The starting design is a nanobody against the regulatory protein SoxS from Rhodobacterales.

Target sequence: MIRKISALLFLWVASATFSTAGTELVMVEEPGCVYCMRWNTEVGPIYPKTPEGQAAPLRRIDLTESLPADLSFRSRPVFTPTFVLMRDGQEVSRIEGYMGDNLFWGMLGMMFEQNSVHRSGG

Starting nanobody: QVQLQESGGGLVQAGGSLRLSCAASGSISSIFAMGWYRQAPGKEREQVAGIFSSGRTFYADSVKGRFTISRDNDTVYLQMNSLKPEDTAVYYCAALALTPDPTRLFPFYWGQGTQVTVSS

Predicted starting complex, target first:
């Protein structure tokens, strides 16, 4: 009988650990990138307000500089913009290019689903 | 691999209509979106309209209410009504696939383009 009370306490703690900490969307950009500027205008202002943006907060890096030492890419990005899904600094998947906001949301949703990124709330 | 075959471009007077078609063949089960892009001389290629495999559609603001995208099996149509001179461009069909390869998750396929010219 005593085991049932302990299990309820652990479920509450386990729910608190379902955070998306360490998951981020890395935007690889560079000065003069036309499609980066379009993304910044069309998606950038709303991204942090969405379930996707809360699940994978945006981190920007400049392709013209050395890659951050805390990030492990499968290969050096060669296109801008490139969006890299990182889990604890490790590349899981990427979207190369920006072909419009509606397509971006569709691609992001598929990438998150394929890689078990939870978008709780909405 | 996906192959796209476009048709339906041409010359039309302002206020007129055209219907573009794009037939997809090859590895079409991997396609999750198809659509149309256009490029006017000296401008960047821009999105016009698209349709997901779910049936959900989207449009650029500049064509909303005038253009309608639809799908019949492996063919996507763009009905263009109330055409304006600023709609003059090469229109490209595009298909977006989803693959299990994490390094090439979203391959894009492009048609050869079809010219649409709207005279004033």

Numbering runs sequentially along each chain rather than following an antibody scheme. All structures and binding effects here are computed estimates, and none has been checked by experiment.

The nanobody sits against a greasy target helix carrying Leu103, Gly106, Met107, Met110 and Met111, covering it with Phe32 from CDR1, Phe52 and Phe58 from CDR2, and Leu96, Leu98, Leu105, Phe106 and Phe108 from CDR3. The framework joins in around the target's Met99, where Tyr37 and Gln47 hydrogen-bond to the backbone.

## Arg56His and Pro100Ile

This variant makes two swaps, Arg56His and Pro100Ile, and the predicted outcome is essentially no change in binding. Arg56 in CDR2 only grazes the target's Asn102, and histidine makes no lasting contact. Position 100 in CDR3 has none with either side chain, so there is probably little to gain or lose.

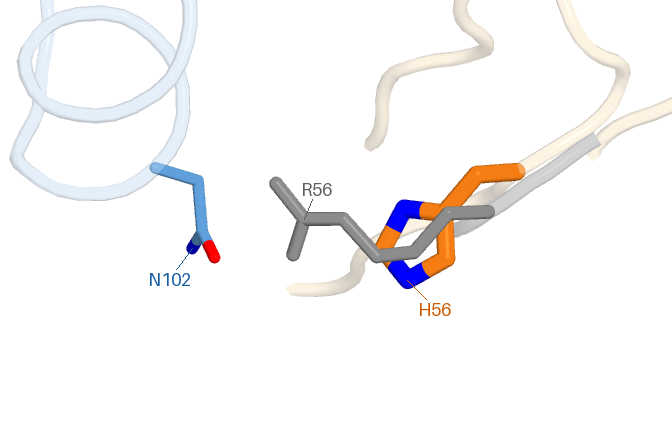
Arg56His near the target's Asn102, with the old side chain gray, the new one orange and target residues blue. Dashes in these pictures mark polar contacts in a single prediction; the text counts only contacts that most of the models share.

## Leu105Asn

Taken alone, Leu105Asn is predicted to bind less tightly than the best design so far. Leu105 in CDR3 rests against the target's Met111, while the asparagine variant has no reliable placement. A polar amide may be a poor neighbor for methionine.

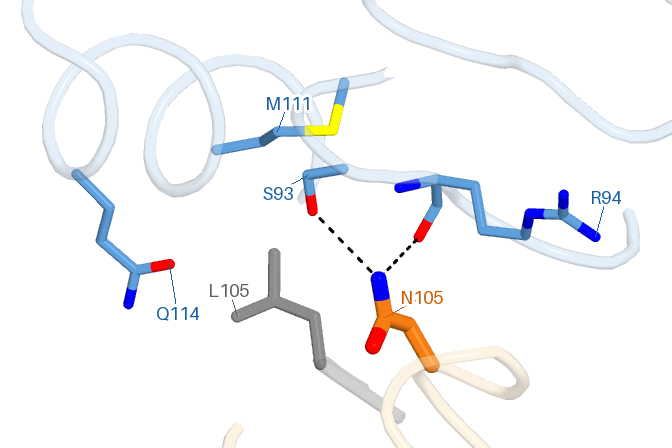
Leu105Asn with the target's Ser93, Arg94, Met111 and Gln114.

## Phe32Leu and Phe108Ile

Relative to the best design so far, Phe32Leu with Phe108Ile makes a poorer predicted binder. Phe32 covers the target's Met107 and Met110, and Phe108 covers its Met99 and Leu103. Both replacements are hydrophobic but smaller. The pose becomes uncertain, and neither swap can be singled out.

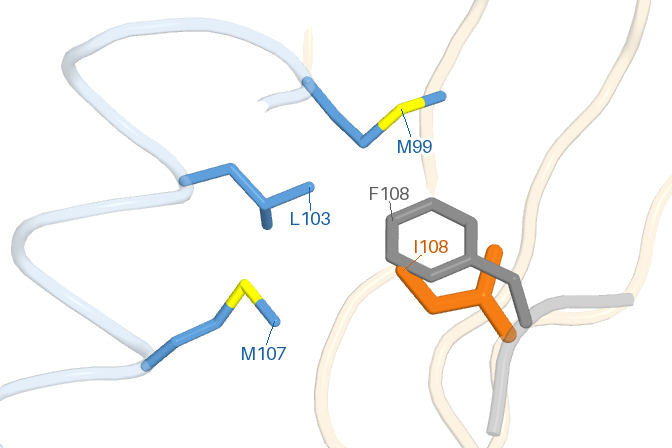
Phe108Ile, laid onto the earlier pose, with the target's Met99, Leu103 and Met107.

## Ala33Phe

Binding-wise, the Ala33Phe variant is predicted to be about unchanged. Alanine in CDR1 hardly reaches the target's Leu103, whereas phenylalanine sits against it. The binder's Gln47 also trades its hydrogen bond to the target's Met99 backbone for one to Asp101, and meets Gly100. The ring fits, but brings no clear gain, so the starting design stays.

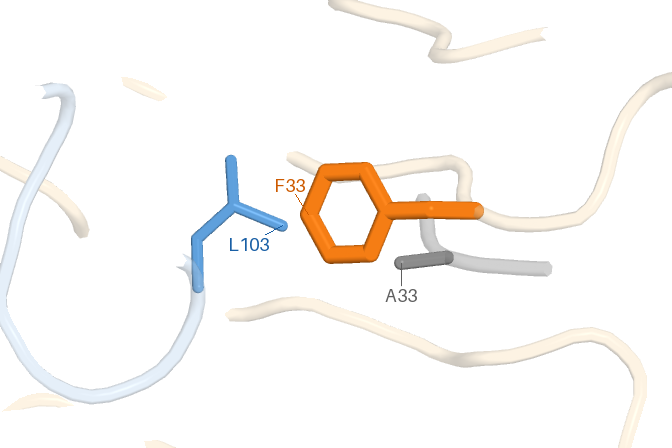
Ala33Phe beside the target's Leu103.

## Phe58Leu

As for Phe58Leu, the binder is expected to bind worse. Phe58 lies against the target's Asn102 and Leu103, and with leucine the arrangement is no longer well defined. Hydrophobicity alone seems insufficient here; the broad, flat ring may matter.

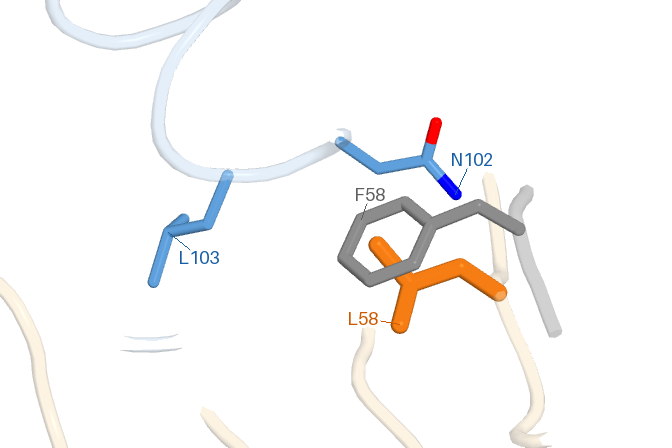
Phe58Leu with the target's Asn102 and Leu103.

## Phe58Ser and Thr103Trp

Phe58Ser with Thr103Trp seems to diminish predicted affinity. Serine removes the ring from the target's Asn102 and Leu103, while tryptophan adds bulk where CDR3 only brushes the target's Arg74. No dependable pose emerges, and the previous variant suggests that losing Phe58 could be explanation enough.

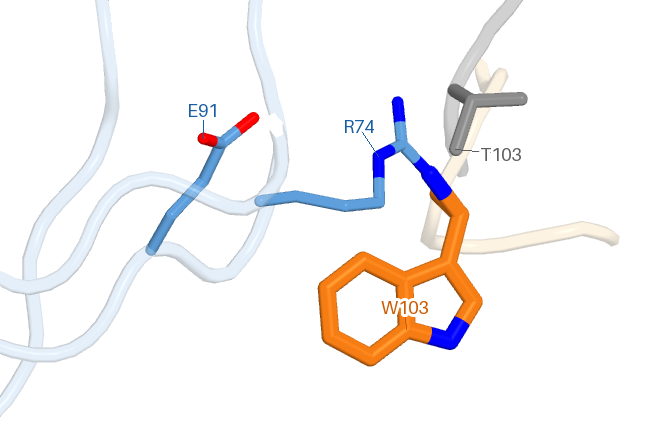
Thr103Trp with the target's Arg74 and Glu91.

## Pro102Phe

The swap here is Pro102Phe, and the computed outcome is a decline in binding. Pro102 leans on the target's Arg74, and the phenylalanine variant cannot be placed with confidence. Proline is compact and restricts the backbone, so it may help shape this part of CDR3.

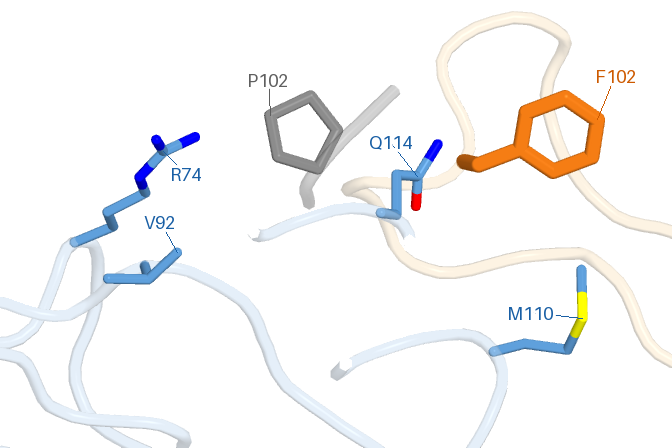
Pro102Phe, laid onto the earlier pose, with the target's Arg74, Val92, Met110 and Gln114.

## Phe32Pro and Phe58Leu

Together, Phe32Pro and Phe58Leu are predicted to bind far less tightly. Both rings leave the target's helix, and the pose is unresolved. The drop exceeds that of Phe58Leu alone, suggesting that proline adds harm, perhaps by uncovering the target's Met107 and Met110 or bending CDR1.

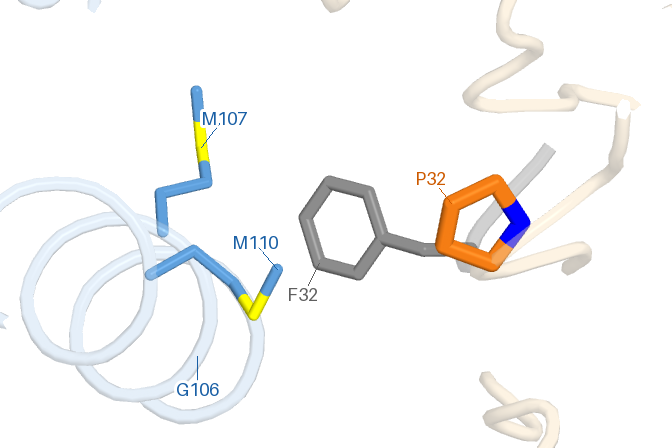
Phe32Pro, laid onto the earlier pose, with the target's Gly106, Met107 and Met110.

## Phe32Trp and Phe58Tyr

Against the best design so far, Phe32Trp with Phe58Tyr gives a poorer modeled binder. Both stay aromatic, adding a larger ring by the target's methionines and a hydroxyl by its Asn102, yet the placement is doubtful. At least one site may need a close match in shape or polarity.

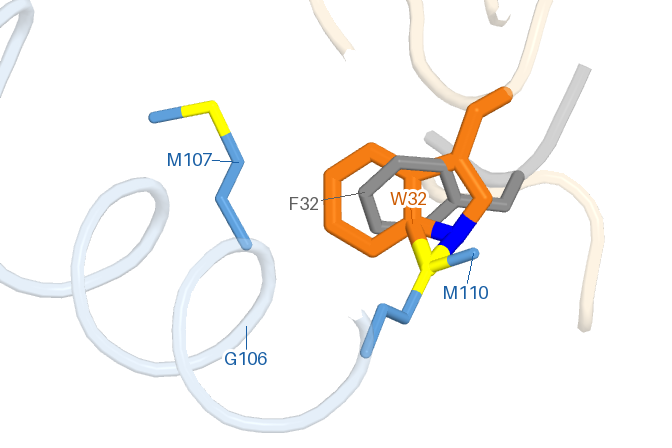
Phe32Trp with the target's Gly106, Met107 and Met110.

## Arg56Gly and Leu105Phe

Predicted binding is impaired in the variant with Arg56Gly and Leu105Phe. Arg56 has little contact to lose, though glycine could loosen CDR2, and phenylalanine may be too bulky beside the target's Met111. Without a trustworthy pose, either remains possible.

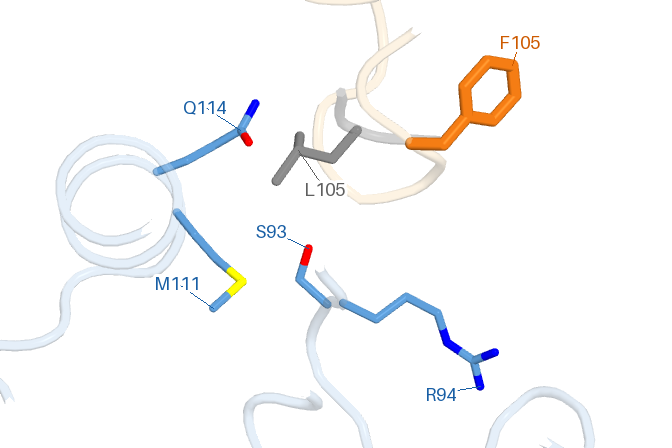
Leu105Phe, laid onto the earlier pose, with the target's Ser93, Arg94, Met111 and Gln114.

## Phe32Thr and Phe58Tyr

With Phe32Thr and Phe58Tyr, the binder ends up binding worse in the prediction. Small, polar threonine probably cannot cover the target's Met107 and Met110 as a ring does. But the pose is unclear, and tyrosine at 58 could share the blame.

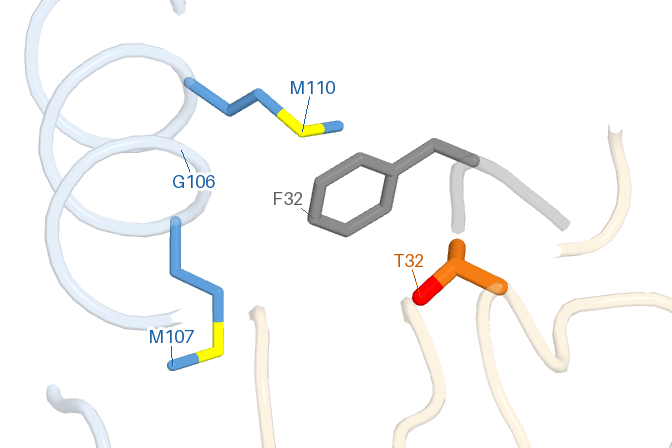
Phe32Thr with the target's Gly106, Met107 and Met110.

## Ala33Phe and Leu105Pro

Ala33Phe with Leu105Pro seems to enhance predicted affinity, and both swaps carry forward. Phe33 again meets the target's Leu103, with the same Gln47 shift. Pro105 gives up the target's Met111 and lightly touches its Ser93, Arg94 and Gln114, while the backbone of the binder's Thr99 gains a hydrogen bond to that Gln114.

Since Ala33Phe alone is neutral, the gain points to proline or to the pairing. Proline may settle CDR3 into a useful shape, which asparagine and phenylalanine would not enforce.

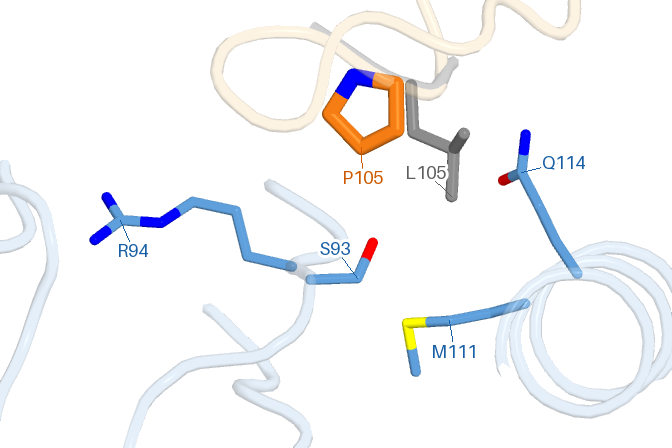
Leu105Pro with the target's Ser93, Arg94, Met111 and Gln114.

## Phe58Asn

The new best design receives Phe58Asn, and the predicted outcome is a steep decline. Phe58 here rests on the target's Asn102, and the variant has no convincing pose. An amide could in principle hydrogen-bond there, but it apparently cannot replace the ring's surface.

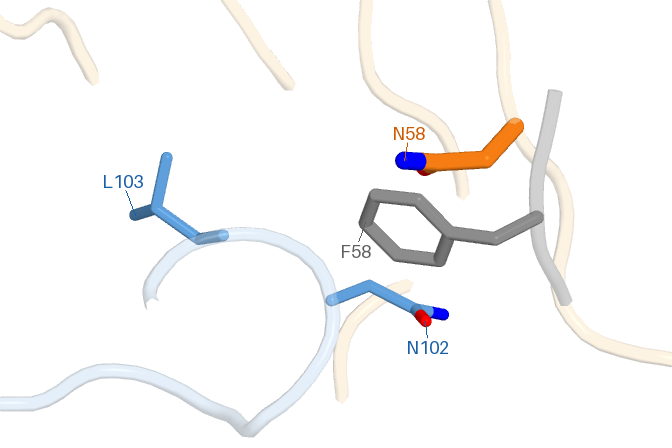
Phe58Asn with the target's Asn102 and Leu103.

## Phe52Ile and Pro102Met

Combined, Phe52Ile and Pro102Met are expected to bind much less tightly than the best design so far. Phe52 lies over the target's Gly106, where the missing side chain leaves room for a flat ring, and Pro102 meets its Arg74. Branched isoleucine and flexible methionine could each disturb the fit, but the uncertain pose cannot separate them.

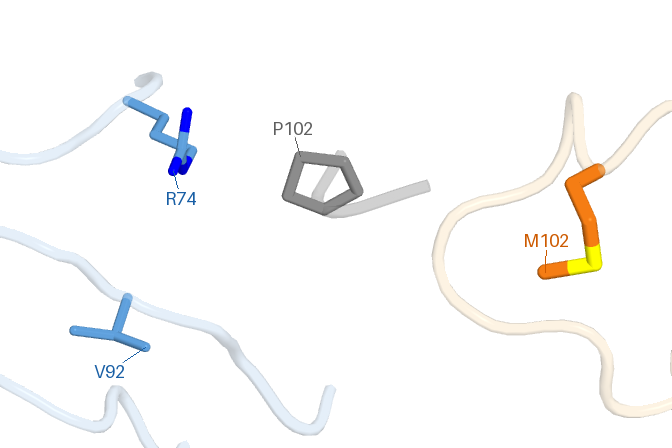
Pro102Met, laid onto the earlier pose, with the target's Arg74 and Val92.

## Thr57Ile and Phe108Leu

Relative to the best design so far, Thr57Ile with Phe108Leu makes a better predicted binder, and both are kept. Position 57 in CDR2 has no sustained target contact before or after. Leu108 retains the target's Met99 but loses its Leu103. These contacts do not explain the gain, and neither swap is tested alone.

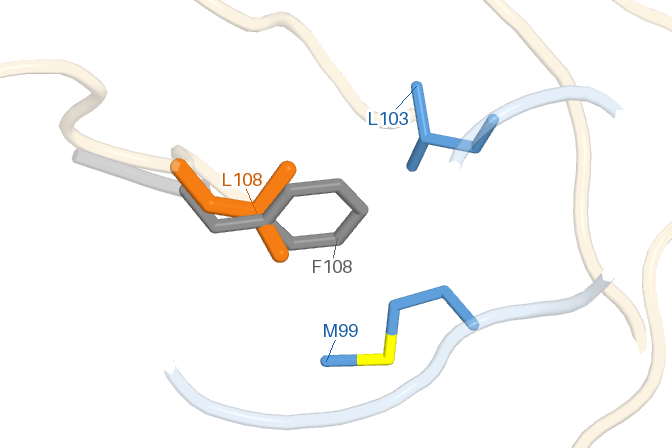
Phe108Leu with the target's Met99 and Leu103.

## Leu96Ala

Binding-wise, Leu96Ala is predicted to be greatly improved, and it is kept. Leu96 presses on the target's Met107, whereas alanine only skims its Leu103, and the binder's Phe32 regains contact with Met107. Trimming the leucine may relieve crowding, perhaps near the added Phe33, and let neighboring side chains settle against the helix.

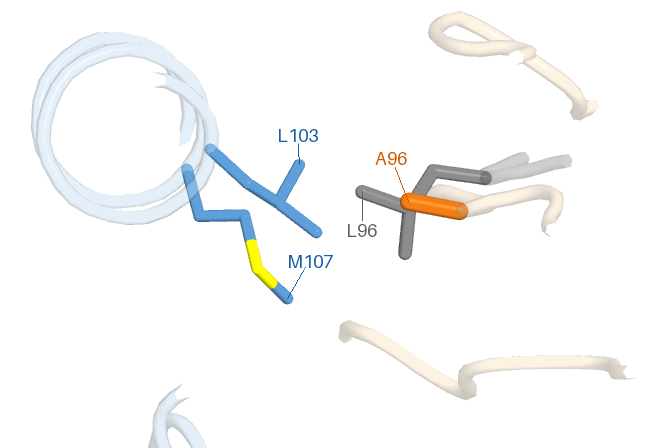
Leu96Ala with the target's Leu103 and Met107.

## Phe58Leu and Arg104Tyr

As for Phe58Leu with Arg104Tyr, the modeled binder ends up binding far worse. Leucine again takes the ring from the target's Asn102, and neutral tyrosine cannot keep the salt bridge that Arg104 now makes with the target's Glu96. The pose is unreliable, and both losses plausibly contribute.

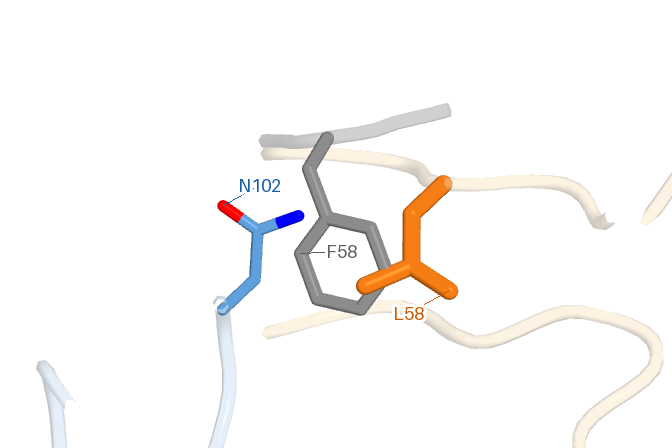
Phe58Leu beside the target's Asn102.

## What the predictions favor

The best design overall carries Ala33Phe, Thr57Ile, Leu96Ala, Leu105Pro and Phe108Leu. It has a confidently modeled interface and is predicted to bind far better than the start.

Final nanobody: QVQLQESGGGLVQAGGSLRLSCAASGSISSIFFMGWYRQAPGKEREQVAGIFSSGRIFYADSVKGRFTISRDNDTVYLQMNSLKPEDTAVYYCAAAALTPDPTRPFPLYWGQGTQVTVSS

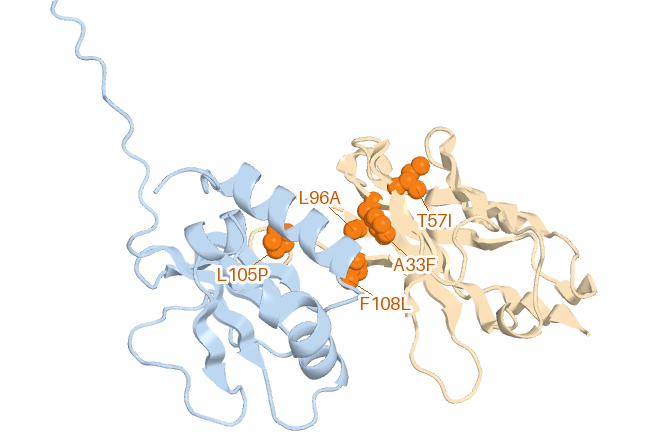
The final complex, with the target pale blue, the binder pale orange and side chains that differ from the start as orange spheres.

The predictions favor hydrophobic cover over the target's helix. The binder's Phe32, Phe33, Phe52 and Phe106, helped by Leu98 and Leu108, cover the target from Leu103 to Met111, and Phe58 lies on its Asn102. Evidence for phenylalanine is strongest at 58, while 32 and 52 are only changed alongside other positions. More bulk is not always favored, since alanine beats leucine at 96 in this design.

At the edge, the models favor prolines at 102 and 105, against the target's Arg74 and Arg94, and keep Arg104 paired with its Glu96. The framework holds the target's Met99 through Tyr37 and Trp110, while Gln47 hydrogen-bonds to the target's Asp101 and Asn102. The predictions argue against replacing Phe58 or Pro102, putting asparagine at 105, or stripping rings from 32 and 52.